# Fitting a minibinder to an archaeal TIGR00725 family protein

The site on this archaeal TIGR00725 family protein poses a problem of mixed chemistry. Its helices expose aromatic and aliphatic side chains, while an adjoining loop is crowded with charges. A binder has to cover the greasy surface without stranding the polar groups beside it.

Target sequence: MPARVISVIGGSDSSASNLELAERVGAEIAKRGVILCCGGLGGVMEAACRGAKNEGGQTLGILPTDTKEHANEFVDIAIPTGLGYARNFLVAKTGDAVIAIDGSAGTLSEMAIAWFSNKPVISLVSSGGWAAKLAGERIDERRVDSVYGASTPEEAVEMVFQAMNWK

Starting minibinder, 78 residues: MNYFSDYSLEDQAKFVVTVYIAALKAGDEDFDSVEFFSEMGLDLNPEVFDAAKDVLKEYYPNIKDEDLKKTLKEIFGV

A model of the two together, with the target as the first chain:
């Protein structure tokens, strides 16, 4: 069976408070023995990877570039896809679920891909951006659930465990 | 270089439809779809648009929000 993976998505440029949220999400993912996946760059991605590494977790970065050079220092496995923004399909589909923090166009794209791929989508409600805008929304009627709104990083990861029926 | 065309037409269409609906549900009536898809590098050619109509046909009978339905009809010509 494949390892459990949670994709963390969010802005490459975000507020200090959002970076703290991202670091706590990463830490909790690692504490629960789950692999963290992200786009491998800065901002939310780097903070989440840092949080996971601080707890001895494993991190996977799926980069838009042809080389590993731009991977943040907390990525254990860097995949240089060369796909640019199209790599967002891989980020969203690699995770068993997605946790969104803040974010702009790239984050909306990954939330949409996760949604139509029937994956749980969890937003940190206080983080702003597309994460906040879509928290609680049932994007379309092909699914019976909604984008889940989490109040805390630890709750966001717990919501993934509940949605995936992970023990 | 834009590799979105390397994904299946079905996935491209699902992506387009899901983004439009997400933006409308978020109440972002000023969402600039041209800017969004241009930034992503997705080519909204007639083939993708026609596939998007097929995605919507699965969905349309269940839409309760008449304003949403009207807007999607105008965007996709269905």

All structures and binding effects here are inferred by computation, and none has been observed experimentally. Each trial mutates the binder and is compared with the parent, the best design up to that point.

## The helical face around target F89

Trial 1, Y3F/Y7F/F15W/F31Y, is predicted to be strongly deleterious. The variant has no reliable placement on the target, so only the old contacts offer clues. Binder F15, on helix 1, sits among target F89, S109, A112, I113 and F116, where tryptophan may be too bulky. The other mutations remove or add hydroxyls on loop aromatics and could share the blame.

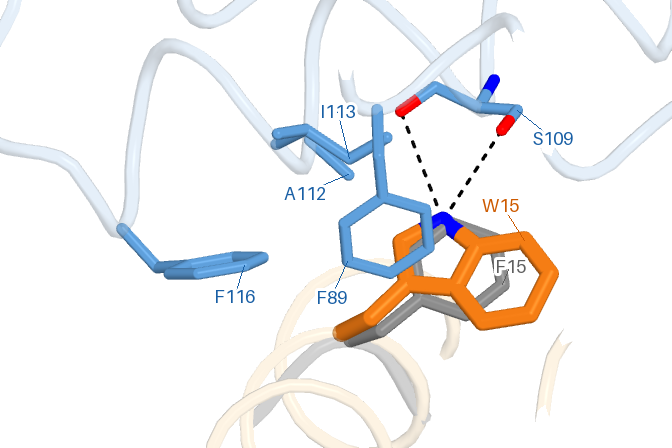
F15W beside target F89, A112, I113 and F116, with the old side chain gray, the new one orange and target residues blue. Dashes in these pictures mark polar contacts in a single prediction; the text counts only contacts that most of the models share.

Trial 2 combines Y3W/F4P/I21L/F36L, and the prediction is strongly deleterious. No dependable complex emerges. In the parent, binder F4 covers target Y85, A86 and F89, while F36 on helix 2 lies against target A105, L108 and S109. Replacing both rings plausibly sacrifices hydrophobic cover, though the changes beside target L83 and I139 may also matter.

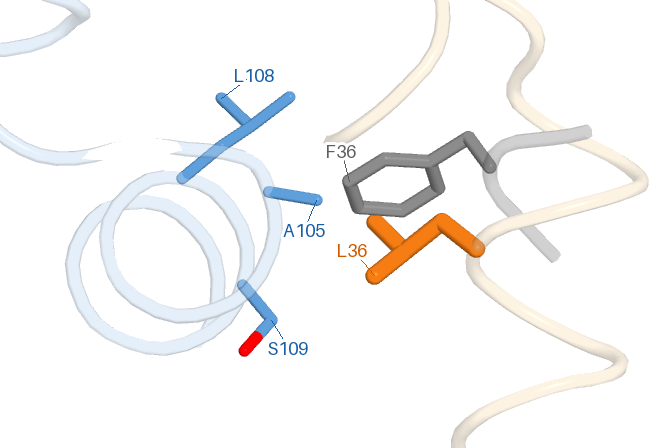
F36L near target A105, L108 and S109.

In trial 3, F4V/F15D/A23Q/D28N is predicted to be strongly deleterious. The binding mode is again uncertain. Aspartate at binder position 15 would bring a charge into largely nonpolar surroundings, a costly place to shed water. Valine shortens position 4, and asparagine removes the charge that pairs binder D28 with target K133.

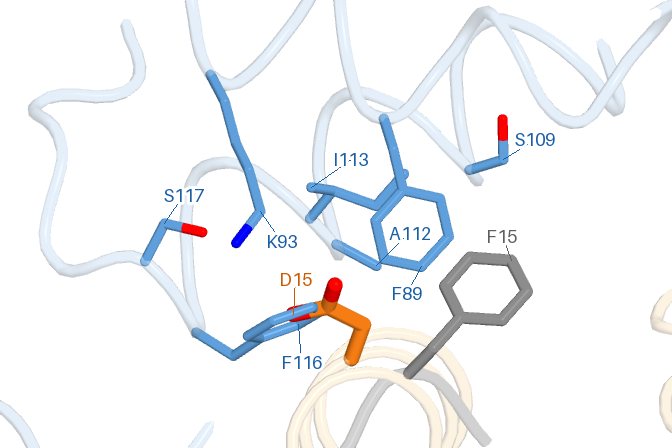
F15D laid onto the parent's pose, near target F89, A112, I113 and F116.

Y7W/F15I/A22V/D28I, trial 4, is predicted to be strongly deleterious. Without a trustworthy pose, the cause stays open. Isoleucine keeps position 15 hydrophobic but lacks a flat ring, and the other mutations alter contacts with target A86, L134 and K133. The F15 replacements are consistent with a site shaped for phenylalanine, although none is tested alone.

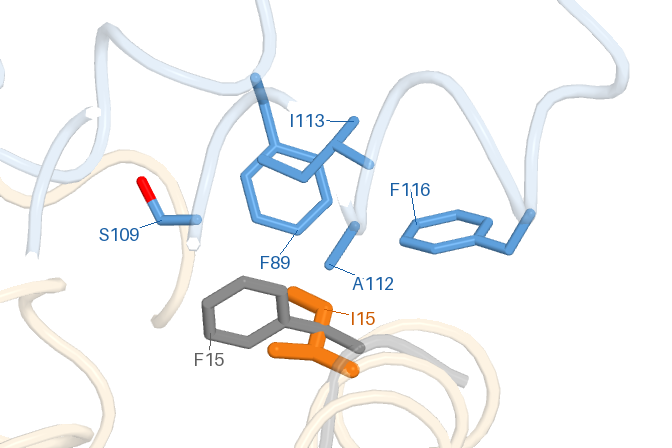
F15I laid onto the parent's pose, among target F89, A112, I113 and F116.

## The target loop from E137 to R142

Trial 5 makes the single mutation K25Y, predicted to be strongly deleterious. In the parent, this helix 1 lysine donates a hydrogen bond to the backbone of target R138. The variant cannot be placed with confidence. A rigid ring may suit this acid-rich loop less well than a flexible, positive chain, but the contacts do not explain so large an effect.

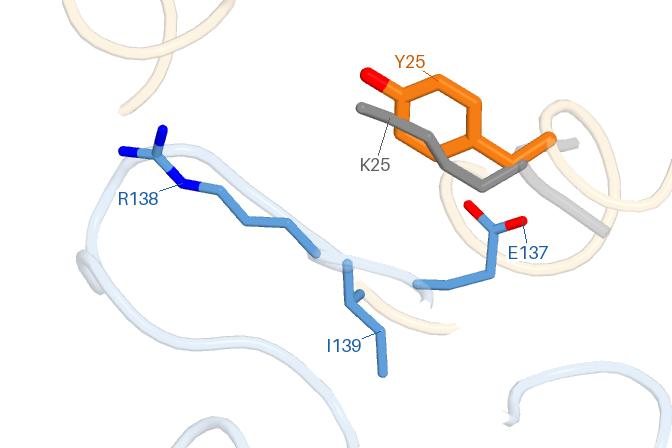
K25Y laid onto the parent's pose, beside target E137, R138 and I139.

Trial 6 makes the single mutation Y59M, predicted to be beneficial. On helix 3, the tyrosine rests against target R142, whereas methionine reaches D140 as well. Binder A26 also gains contact with target W130. A slender, flexible side chain probably follows the loop's contour better than a ring. Y59M becomes part of the parent.

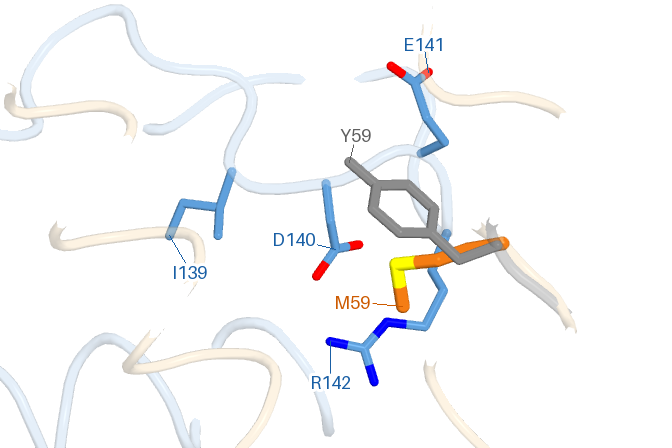
Y59M along the target loop from I139 to R142.

The prediction for trial 7, T18L/F31L/M40F/I63L, is strongly deleterious. No credible pose remains. Binder T18 touches target A112 and W115 and hydrogen-bonds to R142, a bond leucine cannot make. F31L also removes a ring from target L108 and W130, and M40F stiffens the side chain facing Y85 and A105, so several causes are possible.

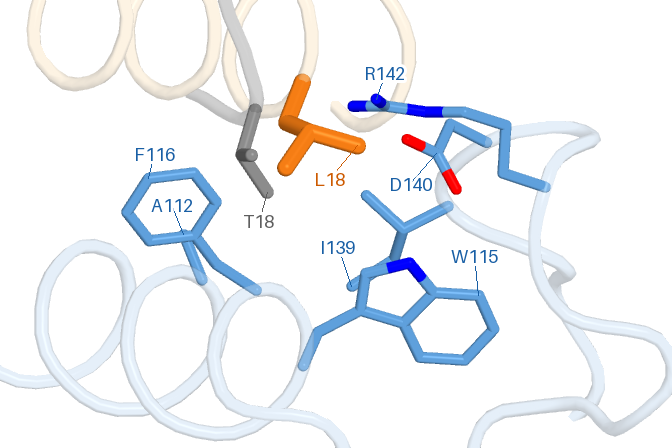
T18L near target A112, W115 and R142.

Trial 8 is T18I alone, predicted to be strongly deleterious. Isoleucine keeps the contacts with target A112 and W115 and reaches I139 and D140, but the hydrogen bond to R142 disappears, and binder I21 loses touch with D140. Where the hydrophobic face meets the charged loop, threonine's small size and hydroxyl seem worth more than extra nonpolar contact.

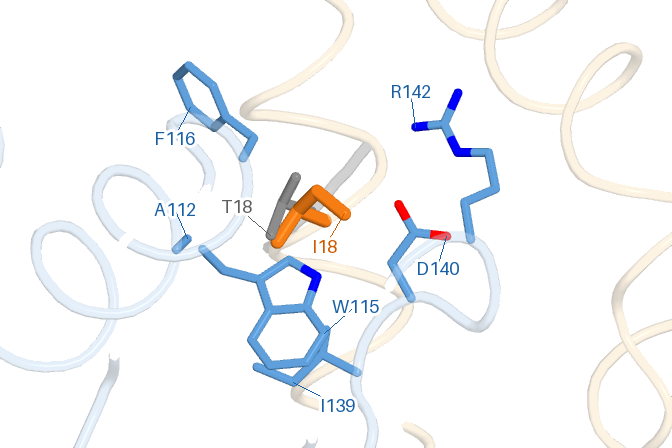
T18I between target A112 and W115 and loop residues I139, D140 and R142.

## The pocket lined by target L108, W115 and L134

For trial 9, A22M/Y60M, the predicted effect is beneficial. Binder A22, on helix 1, reaches only target L134 and I139. Methionine extends to L108, M111, A112 and W115 too, apparently filling a hydrophobic pocket. Position 60 stays off the target, making A22M the likelier contributor, though it is not isolated.

Binder K25 meanwhile trades its bond to target R138 for contact with I139, so that bond alone is unlikely to explain the K25Y result. Both mutations are carried forward.

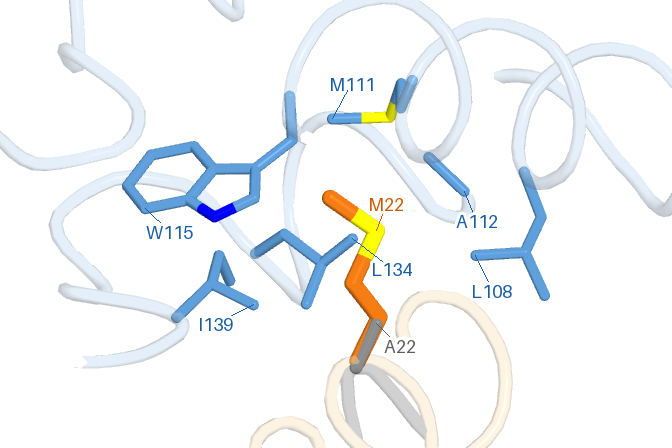
A22M among target L108, M111, A112, W115, L134 and I139.

Trial 10, M22I/A26M, is predicted to be deleterious. The shorter, branched isoleucine gains target W130 but no longer reaches M111 or W115. Methionine at binder position 26 leaves W130 for the charged E137. Binder K25 gains hydrogen bonds to the target backbone, evidently without making up the difference. Poorer pocket filling is a reasonable inference, but either mutation could contribute.

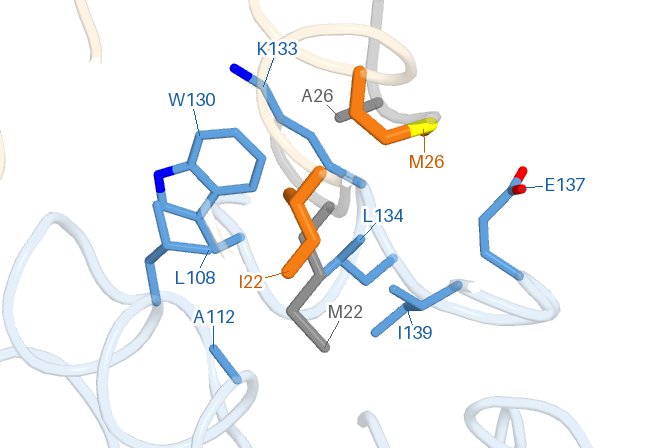
M22I/A26M near target L108, W130, L134, E137 and I139.

## The binder's opening loop and helix 2

Y3W/K25E/E39I/M59A, in trial 11, is predicted to be strongly deleterious. The model finds no convincing arrangement. Glutamate at binder position 25 reverses a charge near target E137 and D140, and alanine is probably too short to keep the contacts of M59 with D140 and R142. Y3W adds bulk beside target L83, while E39I changes a marginal neighbour of Y85.

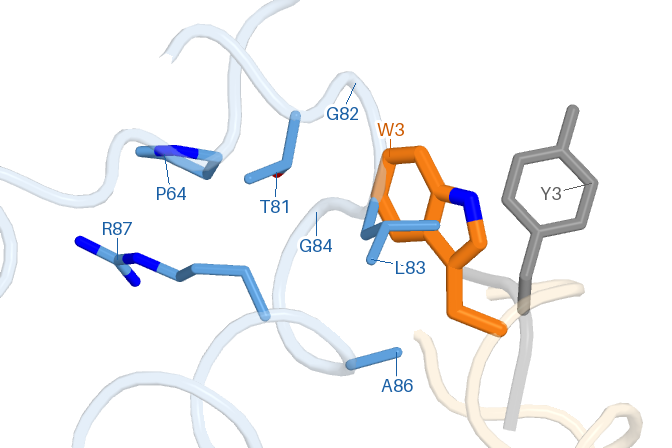
Y3W laid onto the parent's pose, near target G82, L83 and A86.

Trial 12 pairs F36Y/N62K and is predicted to be neutral. The tyrosine stays against target A105 and L108 and adds hydrogen bonds to the backbone of A105 and S109. Binder F15, however, loses contact with target F116, and position 62 only grazes E141 before and after. The new bonds may merely repay the cost of taking the hydroxyl out of water. Neither mutation is retained here.

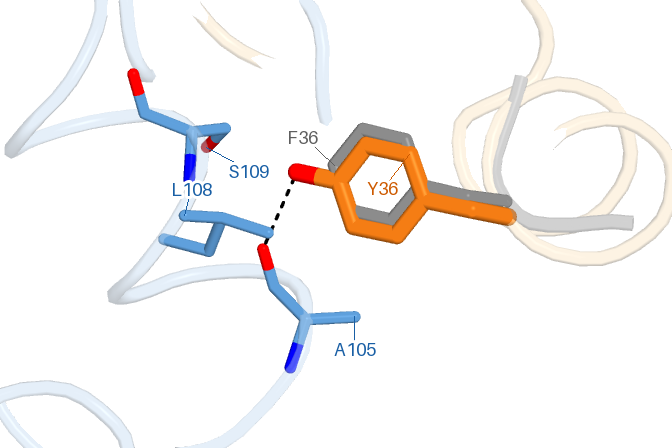
F36Y beside target A105, L108 and S109.

Trial 13, D6I/F36Y/S38D/N62K, is predicted to be beneficial. Y36 makes the same backbone bonds, and the comparison with trial 12 points to D6I, S38D or both, at least in this combination. Binder D6 hardly meets target L83, whereas isoleucine settles against it, a sensible match of aliphatic groups. Position 38 remains away from the target, so any effect there is probably indirect. Binder A26 also picks up target K133. All four mutations enter the parent.

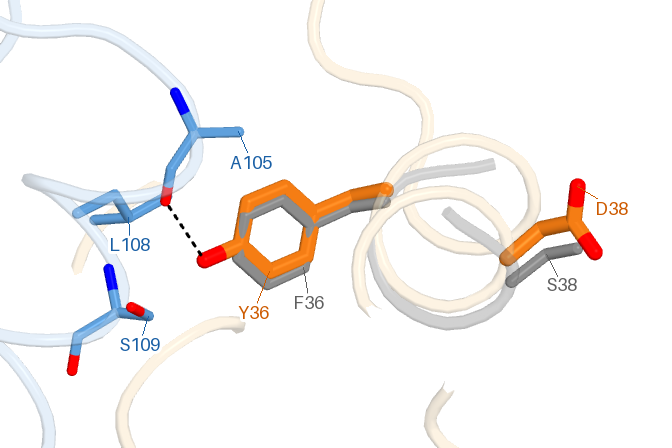
F36Y/S38D, with target A105, L108 and S109.

## The flanks and outer surface

A neutral effect is predicted for trial 14, F4M/Y7F/K14E/K64S. Binder position 4 loses target Y85, and position 7 loses its hydrogen bond to the A86 backbone, though both still touch A86 and F89. Binder E14 forms a salt bridge with target R142, and S64 hydrogen-bonds to E141, while the bridge from binder D28 to target K133 breaks. Gains and losses may cancel, and the parent stands.

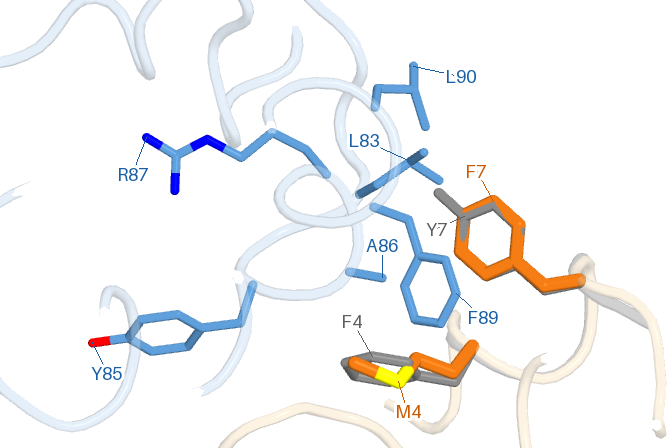
Y7F/F4M near target Y85, A86 and F89.

With K14W/A26Y/D28W/M59D, trial 15 is predicted to be strongly deleterious. The rings do find partners: binder W14 adds target R142, Y26 hydrogen-bonds to E137 and the R138 backbone, and W28 reaches L108. Yet the salt bridge to K133 is gone, D59 no longer holds the target loop, and binder F31 loses both L108 and W130. The added bulk appears to displace existing packing, with W28 taking over the partners of F31.

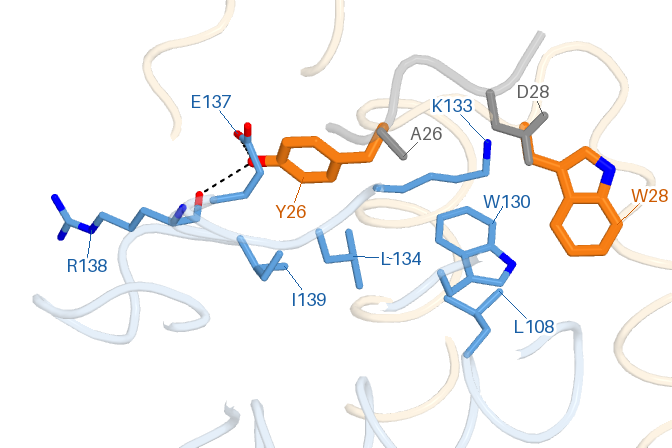
A26Y/D28W near target L108, W130, K133, E137 and R138.

Trial 16, F4M/S33A, is predicted to be neutral. Methionine again keeps target A86 and F89 while giving up Y85, and binder position 33 has no lasting contact in either form. Binder E39 loses a hydrogen bond to target Y85, and K25 regains its bond to R138. A long nonpolar chain seems adequate at position 4, but the parent is kept.

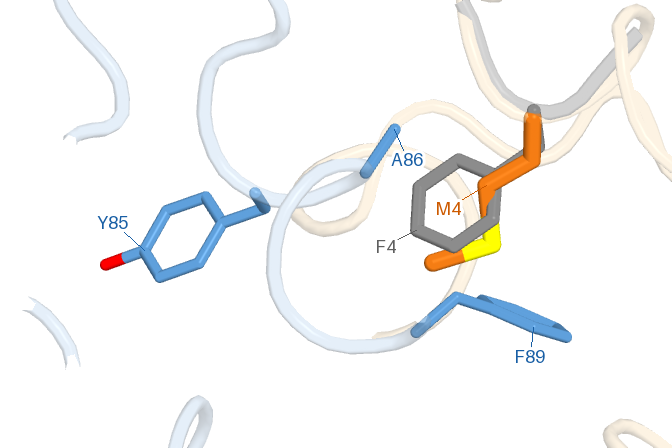
F4M beside target Y85, A86 and F89.

M1S/E74D, trial 17, has a neutral predicted effect. Neither the binder's first residue nor position 74 on helix 4 engages the target, before or after mutation, which fits the lack of change. The parent remains as it is.

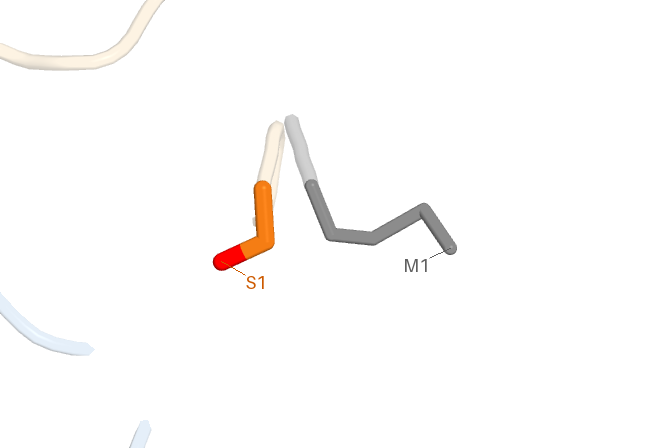
M1S, with no target residue close enough to be drawn.

## What this target wants from a binder

The best design overall comes from trial 13 and carries D6I/A22M/F36Y/S38D/Y59M/Y60M/N62K. It is predicted to bind far better than the starting design, with a confidently modelled interface.

Final sequence: MNYFSIYSLEDQAKFVVTVYIMALKAGDEDFDSVEYFDEMGLDLNPEVFDAAKDVLKEMMPKIKDEDLKKTLKEIFGV

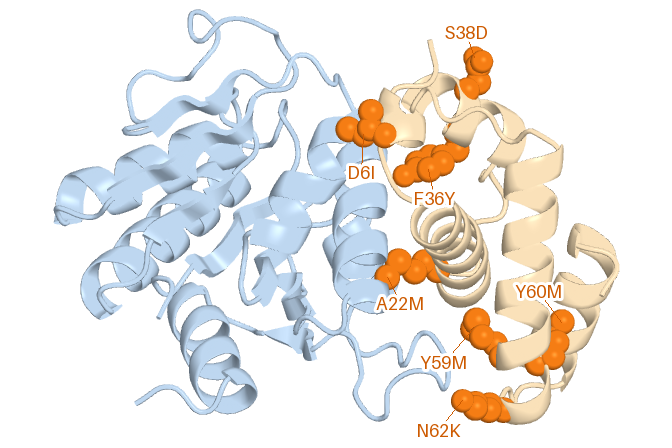
The final complex, with the target pale blue, the binder pale orange and side chains that differ from the start as orange spheres.

The predictions favor a hydrophobic core centred on binder helix 1, with F15 against target F89, A112 and I113, and a long, unbranched M22 reaching toward M111 and W115. Around it, binder F31 covers target L108 and W130, and phenylalanine or tyrosine at position 36 faces A105. In the opening loop, they favor nonpolar cover for target L83, A86 and F89, supplied by binder Y3, F4, I6 and Y7, with methionine tolerated at position 4.

At the charged rim, the predictions favor small, polar T18 bonded to target R142, lysine at position 25 and flexible M59 against D140 and R142. Salt bridges from binder D11 to target K93 and from D28 to K133 complete the modelled interface, though neither is tested alone.

The clearest things to avoid, each predicted to be costly by itself, are isoleucine at position 18 and tyrosine at position 25. Combined mutations also argue against replacing F15, shortening M22 or M59, and crowding positions 26 and 28 with rings. Extra hydrogen bonds bring no dependable gain, and the predictions favor side chains that fill available space while leaving neighbouring contacts in place.